Student: Which surface of the toxin CcdB does this nanobody cover?

The target: MAQFDIYANPDKAQRTAFPWCVDMQSDLLGVLPTRLVMPLTTQKYLPPKAPRRLCPPVHWEGETFFALPQMTSPFRVKDLGTAKGNVRIASNDLVAALDAVISGV

The starting nanobody: EVQLVESGGGLVQPGGSLRLSCAASGFIFGLYLMSWVRQAPGKGLEWVATIFFTSEFTDYVDSVKGRFTISRDNAKKSLYLQMNSLRAEDTAVYYCAKRLLHPKILGSRGQGTLVTVSS

Predicted structure:
């Protein structure tokens, strides 16, 4: 597993609104039993008036999704399943989104 | 400070109705899923209902489907639970909760409001 690996949401009940999750945890912390996971949502479920920096678009498998850094949560590694790919091409926007939650800018 | 203040509980007869309210402050209300959870005396927390960023998408525990309606007003930073056809087993302290992605991790919650259903 690697930083910016993308997973199908392990909670099947949430998959309509949050189909994908991104591992935001540094590879330097890869020995820990949990990963910090950020959800992706669709345009349909995006919060009204979501700021662009906070909820940047993420392109995956020919579709556009949107990050929700404010809903980022730890998940046990064993509960994440198999990574479906990696979205490192979006890393700058995803890191900036999480920074916006932490710093408030 | 994140604050959630529940109100609207009380004593009601079986078959009766109550409307619970939750006033939120200290966070951007429209950016979070919100839930009601409840705790019967001497029992653990039970999830009751969740509402998405707007009132369009909701989900409920099976025991309250058709009887309870969750709603929100993002302009007023308020969450609501309309409870109809109340039963004795609905007796509990009801809490409003801010949600994160993980289904078993609750964010902040309030002090709760007591609903007592007795004949």
């Amino acid at each position: 597993m690697a930083q910016f690996d993308i997973y199908a949401n392990p909670d099947k009940a949430q998959r309509t609104a949050f189909p994908w999750c991104v591992d935001m945890q540094s590879d330097l912390l890869g020995v820990l039993p949990t990963r910090l996971v950020m959800p992706l949502t669709t345009q349909k479920y995006l919060p009204p008036k979501a700021p662009r920096r906070l909820c940047p678009p993420v392109h995956w498998e020919g579709e556009t999704f949107f990050a929700l850094p404010q809903m980022t949560s730890p998940f046990r590694v064993k509960d994440l399943g198999t990574a479906k790919g990696n979205v490192r091409i979006a890393s700058n926007d995803l890191v900036a989104a999480l920074d916006a939650v932490i710093s408030g800018v | 400070e994140v604050q959630l203040v529940e109100s609207g509980g009380g004593l009601v007869q079986p078959g009766g109705s109550l409307r619970l309210s939750c006033a939120a402050s200290g966070f951007i209300f429209g950016l979070y899923l919100m839930s009601w959870v409840r705790q019967a005396p001497g029992k653990g927390l039970e999830w009751v209902a969740t509402i998405f960023f707007t009132s369009e998408f909701t989900d409920y525990v099976d025991s309250v489907k058709g009887r309870f309606t969750i709603s929100r007003d993002n302009a007023k930073k308020s969450l609501y639970l309309q409870m109809n056809s109340l039963r004795a087993e609905d007796t509990a302290v009801y809490y409003c909760a801010k949600r994160l992605l993980h289904p078993k991790i609750l964010g902040s919650r309030g002090q709760g409001t007591l609903v007592t259903v007795s004949s």

Tutor: A largely hydrophobic patch around target F18, P39, M71 and F75, extending to Y45 and P47. Numbering is sequential along each chain, with no antibody scheme. All structures and binding effects here are computed, not measured. Each step is compared with the parent sequence, the best design so far.

Student: What happens with F53→V in CDR2 and H102→V in CDR3?

Tutor: The predicted effect is strongly negative. F53 rests against target P47, L68 and M71, while H102 contacts target F75 and has a backbone hydrogen bond to S73. With two short valines, the binder cannot be placed reliably, and neither replacement can be blamed alone.

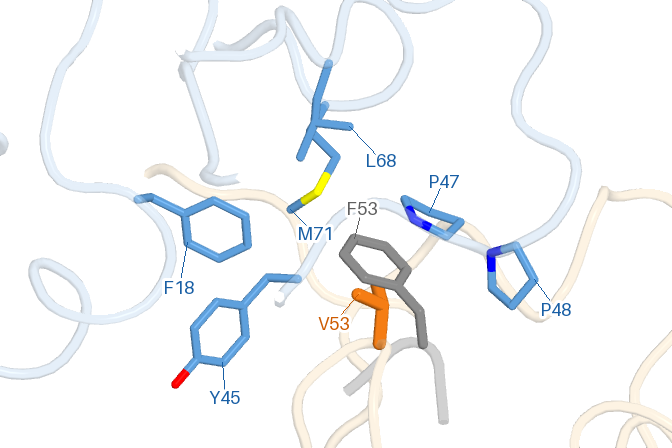
F53→V near target P47, L68 and M71, with the old side chain gray, the new one orange and target residues blue. The close-ups each come from a single predicted structure, whose polar contacts are dashed; the discussion ignores those that don't recur across predictions.

Student: And L100→R in CDR3?

Tutor: This is expected to be a much weaker binder. L100 only grazes target Q70 through S73. A long, charged arginine may fit poorly there, but its placement is too uncertain to tell.

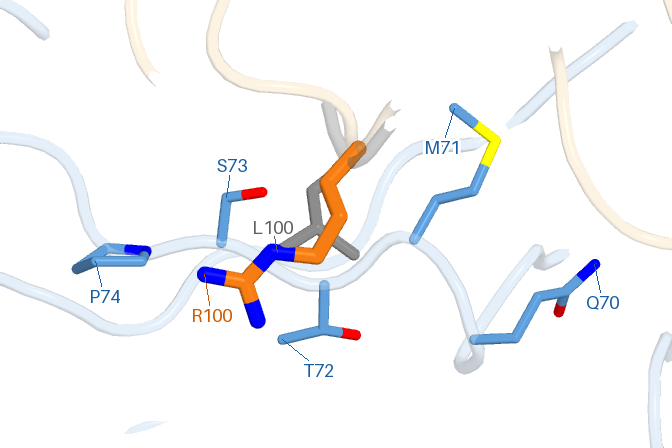
L100→R near target Q70 through P74.

Student: What about F52→Y in CDR2 with H102→N?

Tutor: The predicted effect is positive, so this becomes the parent sequence. Y52 keeps the ring contacts with target A17, F18 and Y45. N102 preserves histidine's contacts, and its amide adds a hydrogen bond to the target P74 backbone. Binder K104 gains a salt bridge with target D79, and binder L100 settles against target S73, although L101 loses its bond to that serine. The new polar contacts may help, but neither replacement is isolated.

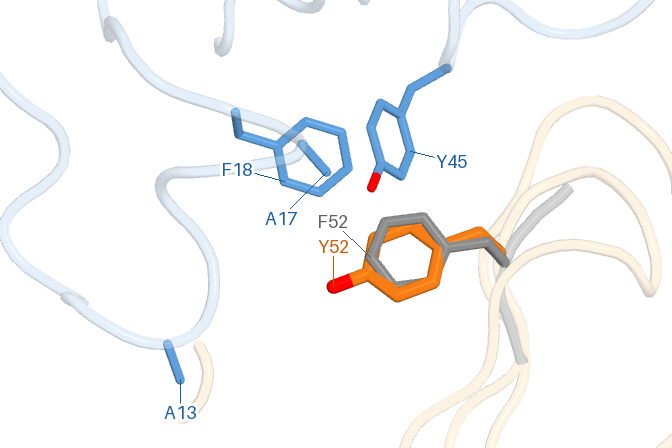
F52→Y near target A17, F18 and Y45.

Student: How does P103→H in CDR3 fare?

Tutor: It is expected to be a weaker binder. Histidine touches target D11, as proline does, and adds a hydrogen bond to it. Perhaps proline's restraint on the loop is worth more than that bond.

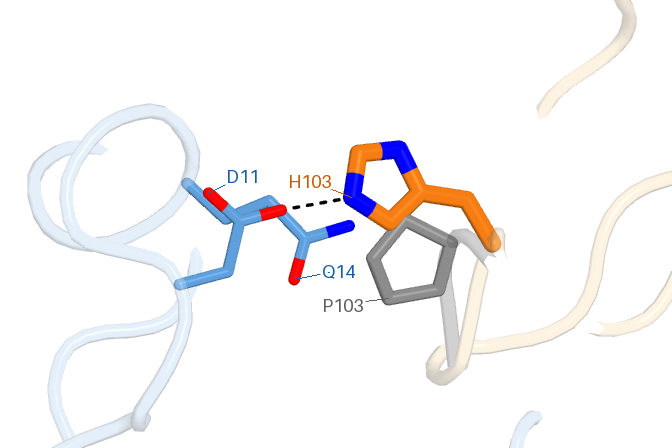
P103→H near target D11 and Q14.

Student: And L33→P in CDR1?

Tutor: A stronger binder is expected, and P33 is carried forward. Both residues lie against target F18 and M71, but binder L101 regains its backbone bond to target S73. The compact ring may let CDR3 sit better.

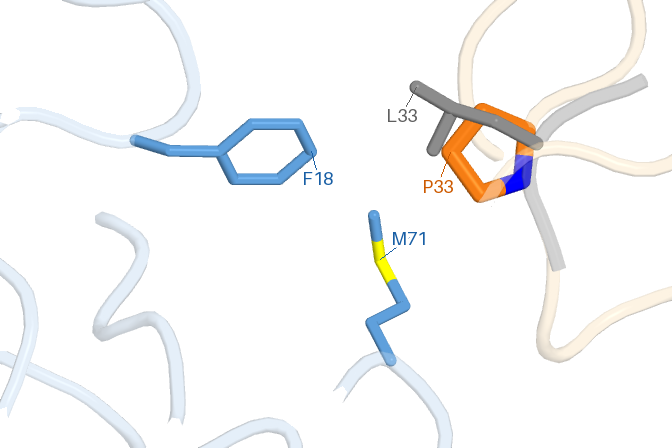
L33→P near target F18 and M71.

Student: What does N102→I do?

Tutor: Its predicted effect is strongly negative. Isoleucine merely brushes target S73, P74 and F75, losing asparagine's hydrogen bonds. Neighbouring binder L101 also loses backbone bonds to target M71 and S73, suggesting that a branched, nonpolar side chain unseats this stretch.

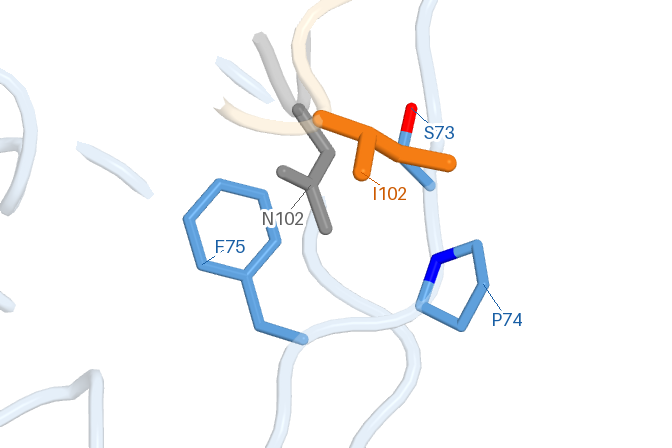
N102→I near target S73, P74 and F75.

Student: Suppose the step combines F53→S and L100→N?

Tutor: A much weaker binder is expected. F53 reaches target F18, P47, L68 and M71, whereas serine keeps only P47. N100 loses leucine's packing against target M71, and CDR3 backbone bonds to M71 and S73 disappear. Small polar residues probably cover this greasy surface poorly, though their separate effects are unknown.

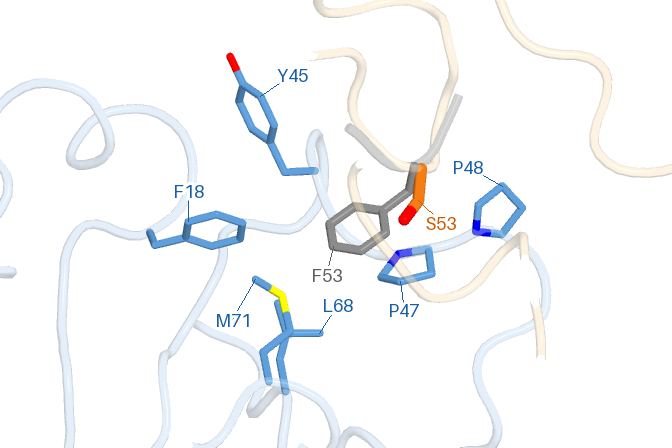
F53→S near target F18, P47, L68 and M71.

Student: What about G30→S in CDR1?

Tutor: The predicted effect is neutral, so the parent sequence stays. Either residue scarcely reaches target P47, leaving little to gain or lose.

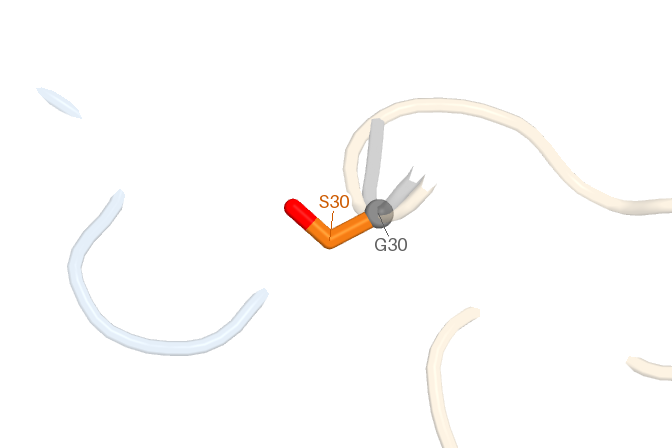
G30→S, with no target residue close enough to draw.

Student: And F57→L in CDR2?

Tutor: Predicted binding is about the same, and F57 stays. Leucine still lies against target K44 and Y45, so a ring seems unnecessary here. Binder F53 loses contact with target M71, without evident cost.

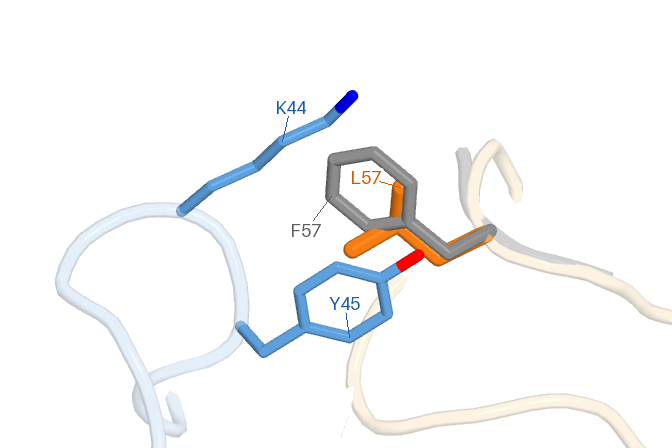
F57→L near target K44 and Y45.

Student: How does Y32→H in CDR1 turn out?

Tutor: The predicted effect is negative. Both rings contact target Q70, but binder L31 loses target L54, and binder L101 loses its bond to target S73. The larger tyrosine may support the surrounding loops better.

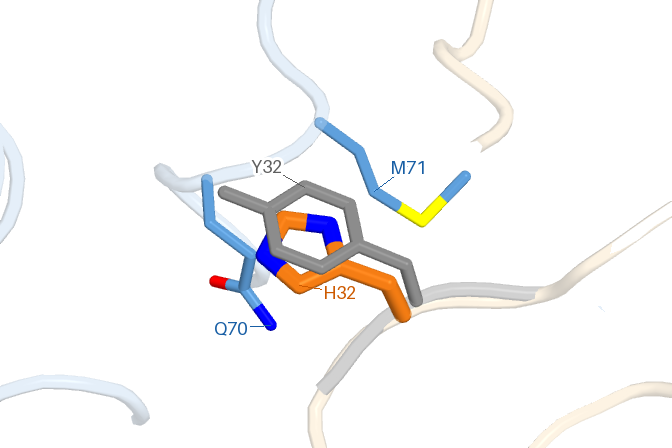
Y32→H near target Q70 and M71.

Student: What does P103→H do now that the parent sequence has P33?

Tutor: Again it is expected to be a weaker binder. Histidine keeps the contact with target D11 and adds a hydrogen bond as before. An extra bond evidently need not repay the loss of proline.

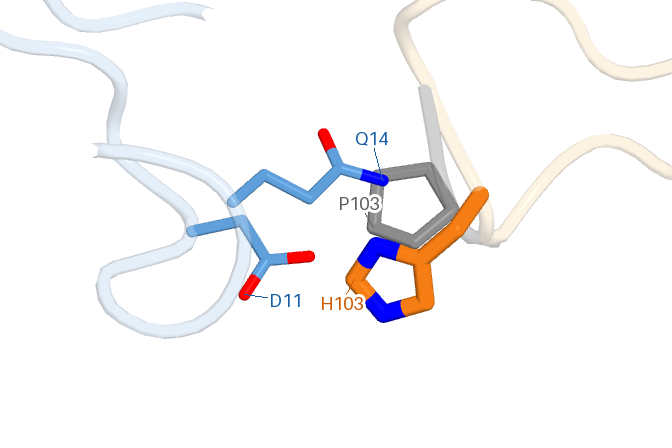
P103→H beside target D11 and Q14.

Student: And L101→I in CDR3?

Tutor: This is expected to be a stronger binder and becomes the parent sequence. Isoleucine keeps leucine's contacts with target F18, P39 and F75 and adds C21 and V37 on the strands. Backbone bonds to target Q14 and M71 persist, while the one to S73 goes. The two side chains are the same size, so the different branching probably suits this hydrophobic pocket.

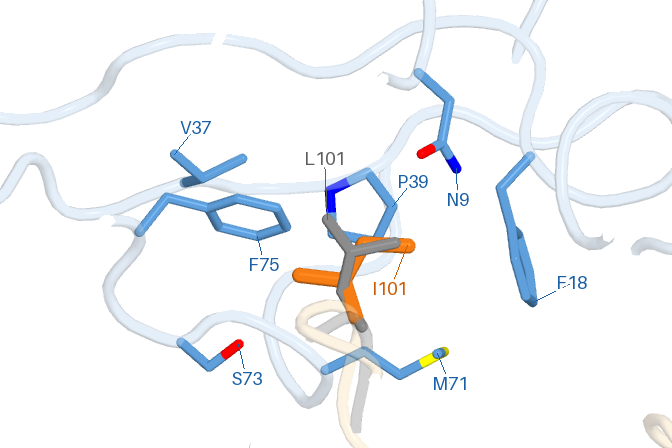
L101→I near target F18, V37, P39 and F75.

Student: What comes of Y52→V with T54→W in CDR2?

Tutor: Together they have a large negative predicted effect. Valine loses target Y45 and hardly reaches A17 and F18. Tryptophan keeps threonine's contact with target P48 and adds Y45 and L46. Binder I101 trades target C21 for M71. Losing the tyrosine ring may be costly, but the bulky tryptophan could also be responsible.

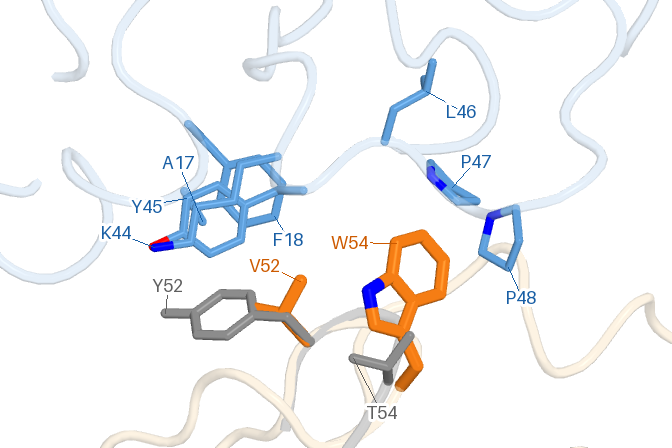
Y52→V and T54→W near target A17, F18, Y45 and P48.

Student: And L100→G with I105→V in CDR3?

Tutor: A weaker binder is expected. L100 packs against target M71 and S73, and I105 against target P74, while the smaller residues only skim them. The backbone bond to target S73 shifts from binder N102 to I101. Lost packing or glycine's flexibility could contribute.

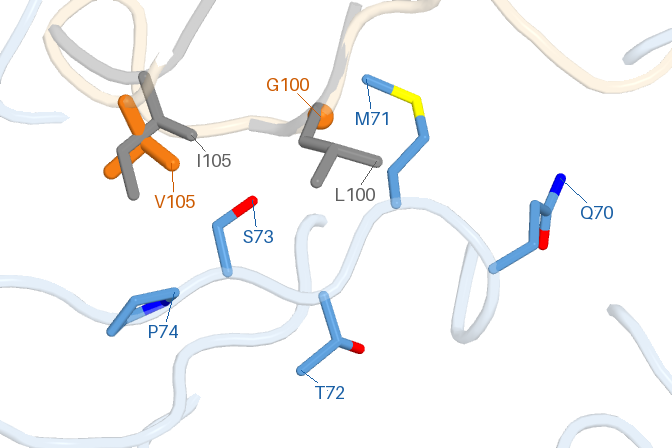
L100→G and I105→V near target M71, S73 and P74.

Student: What about F57→W?

Tutor: Here the predicted effect is negative. Tryptophan meets the same target K44 and Y45, while binder L31 loses target L54. Since leucine is tolerated, excess bulk is a plausible cause.

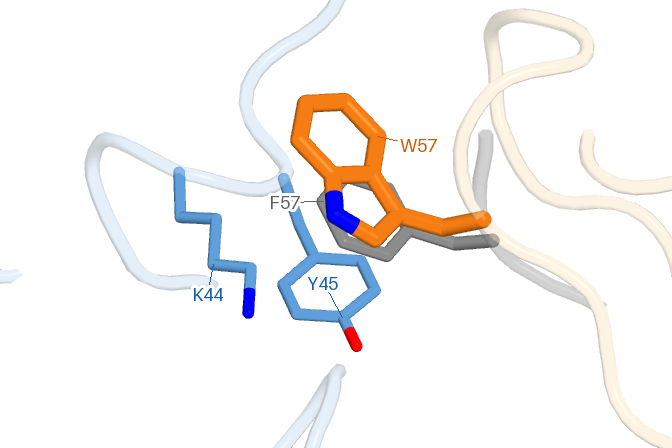
F57→W near target K44 and Y45.

Student: How does L31→M in CDR1 fare?

Tutor: Essentially no change is predicted, so L31 stays. Methionine keeps target P47 and Q70, including the backbone bond to Q70, but loses L54. That contact alone therefore seems unlikely to explain the setbacks in other steps.

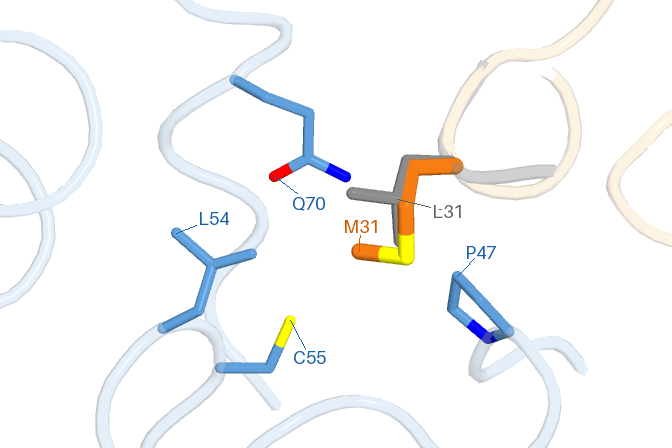
L31→M near target P47, L54 and Q70.

Student: And R99→G in CDR3?

Tutor: It is expected to be a weaker binder. Both residues make only marginal contact with target M71, so direct contacts do not explain it. Binder P33 loses target F18, hinting that arginine helps position the loops.

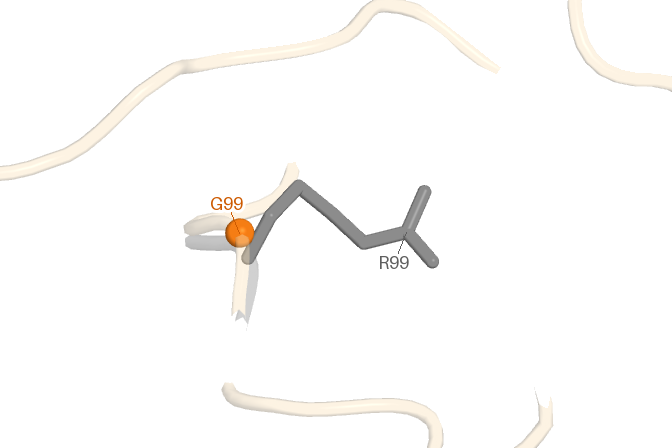
R99→G, with no target residue close enough to draw.

Student: What does P33→L do?

Tutor: Restoring leucine has a negative predicted effect. It contacts target F18 and M71 just as proline does, but binder I101 loses target C21. Again, proline seems to help indirectly through CDR3.

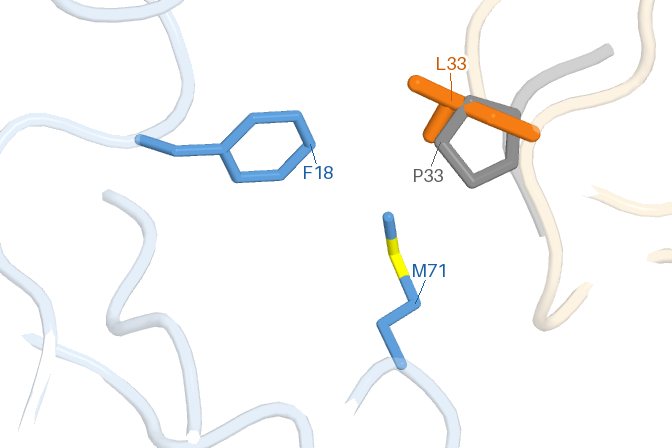
P33→L near target F18 and M71.

Student: Which design is best overall?

Tutor: The one carrying L33→P, F52→Y, L101→I and H102→N. It is expected to be a much stronger binder than the start, with a confidently modelled interface.

Its sequence: EVQLVESGGGLVQPGGSLRLSCAASGFIFGLYPMSWVRQAPGKGLEWVATIYFTSEFTDYVDSVKGRFTISRDNAKKSLYLQMNSLRAEDTAVYYCAKRLINPKILGSRGQGTLVTVSS

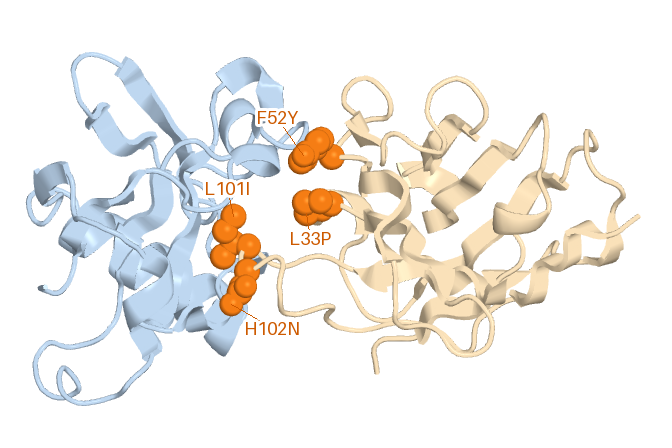
The final complex, with the target pale blue, the binder pale orange and the changed side chains as orange spheres.

Student: So what does this target want from a binder?

Tutor: The predictions favor hydrophobic side chains that fit its central patch: isoleucine at binder position 101, among target F18, C21, V37, P39 and F75, and probably aromatic rings at 52 and 53, though those are only changed in paired steps. They favor polar asparagine at 102, bonding to target S73 and P74, with binder K104 near target D79. Prolines at 33 and 103, along with binder Y32, R99 and L100, appear to support the fit. Positions 30, 31 and 57 tolerate modest changes. The predictions argue against branched nonpolar residues at 102, arginine at 100, tryptophan at 57, and shrinking the side chains that cover the central patch.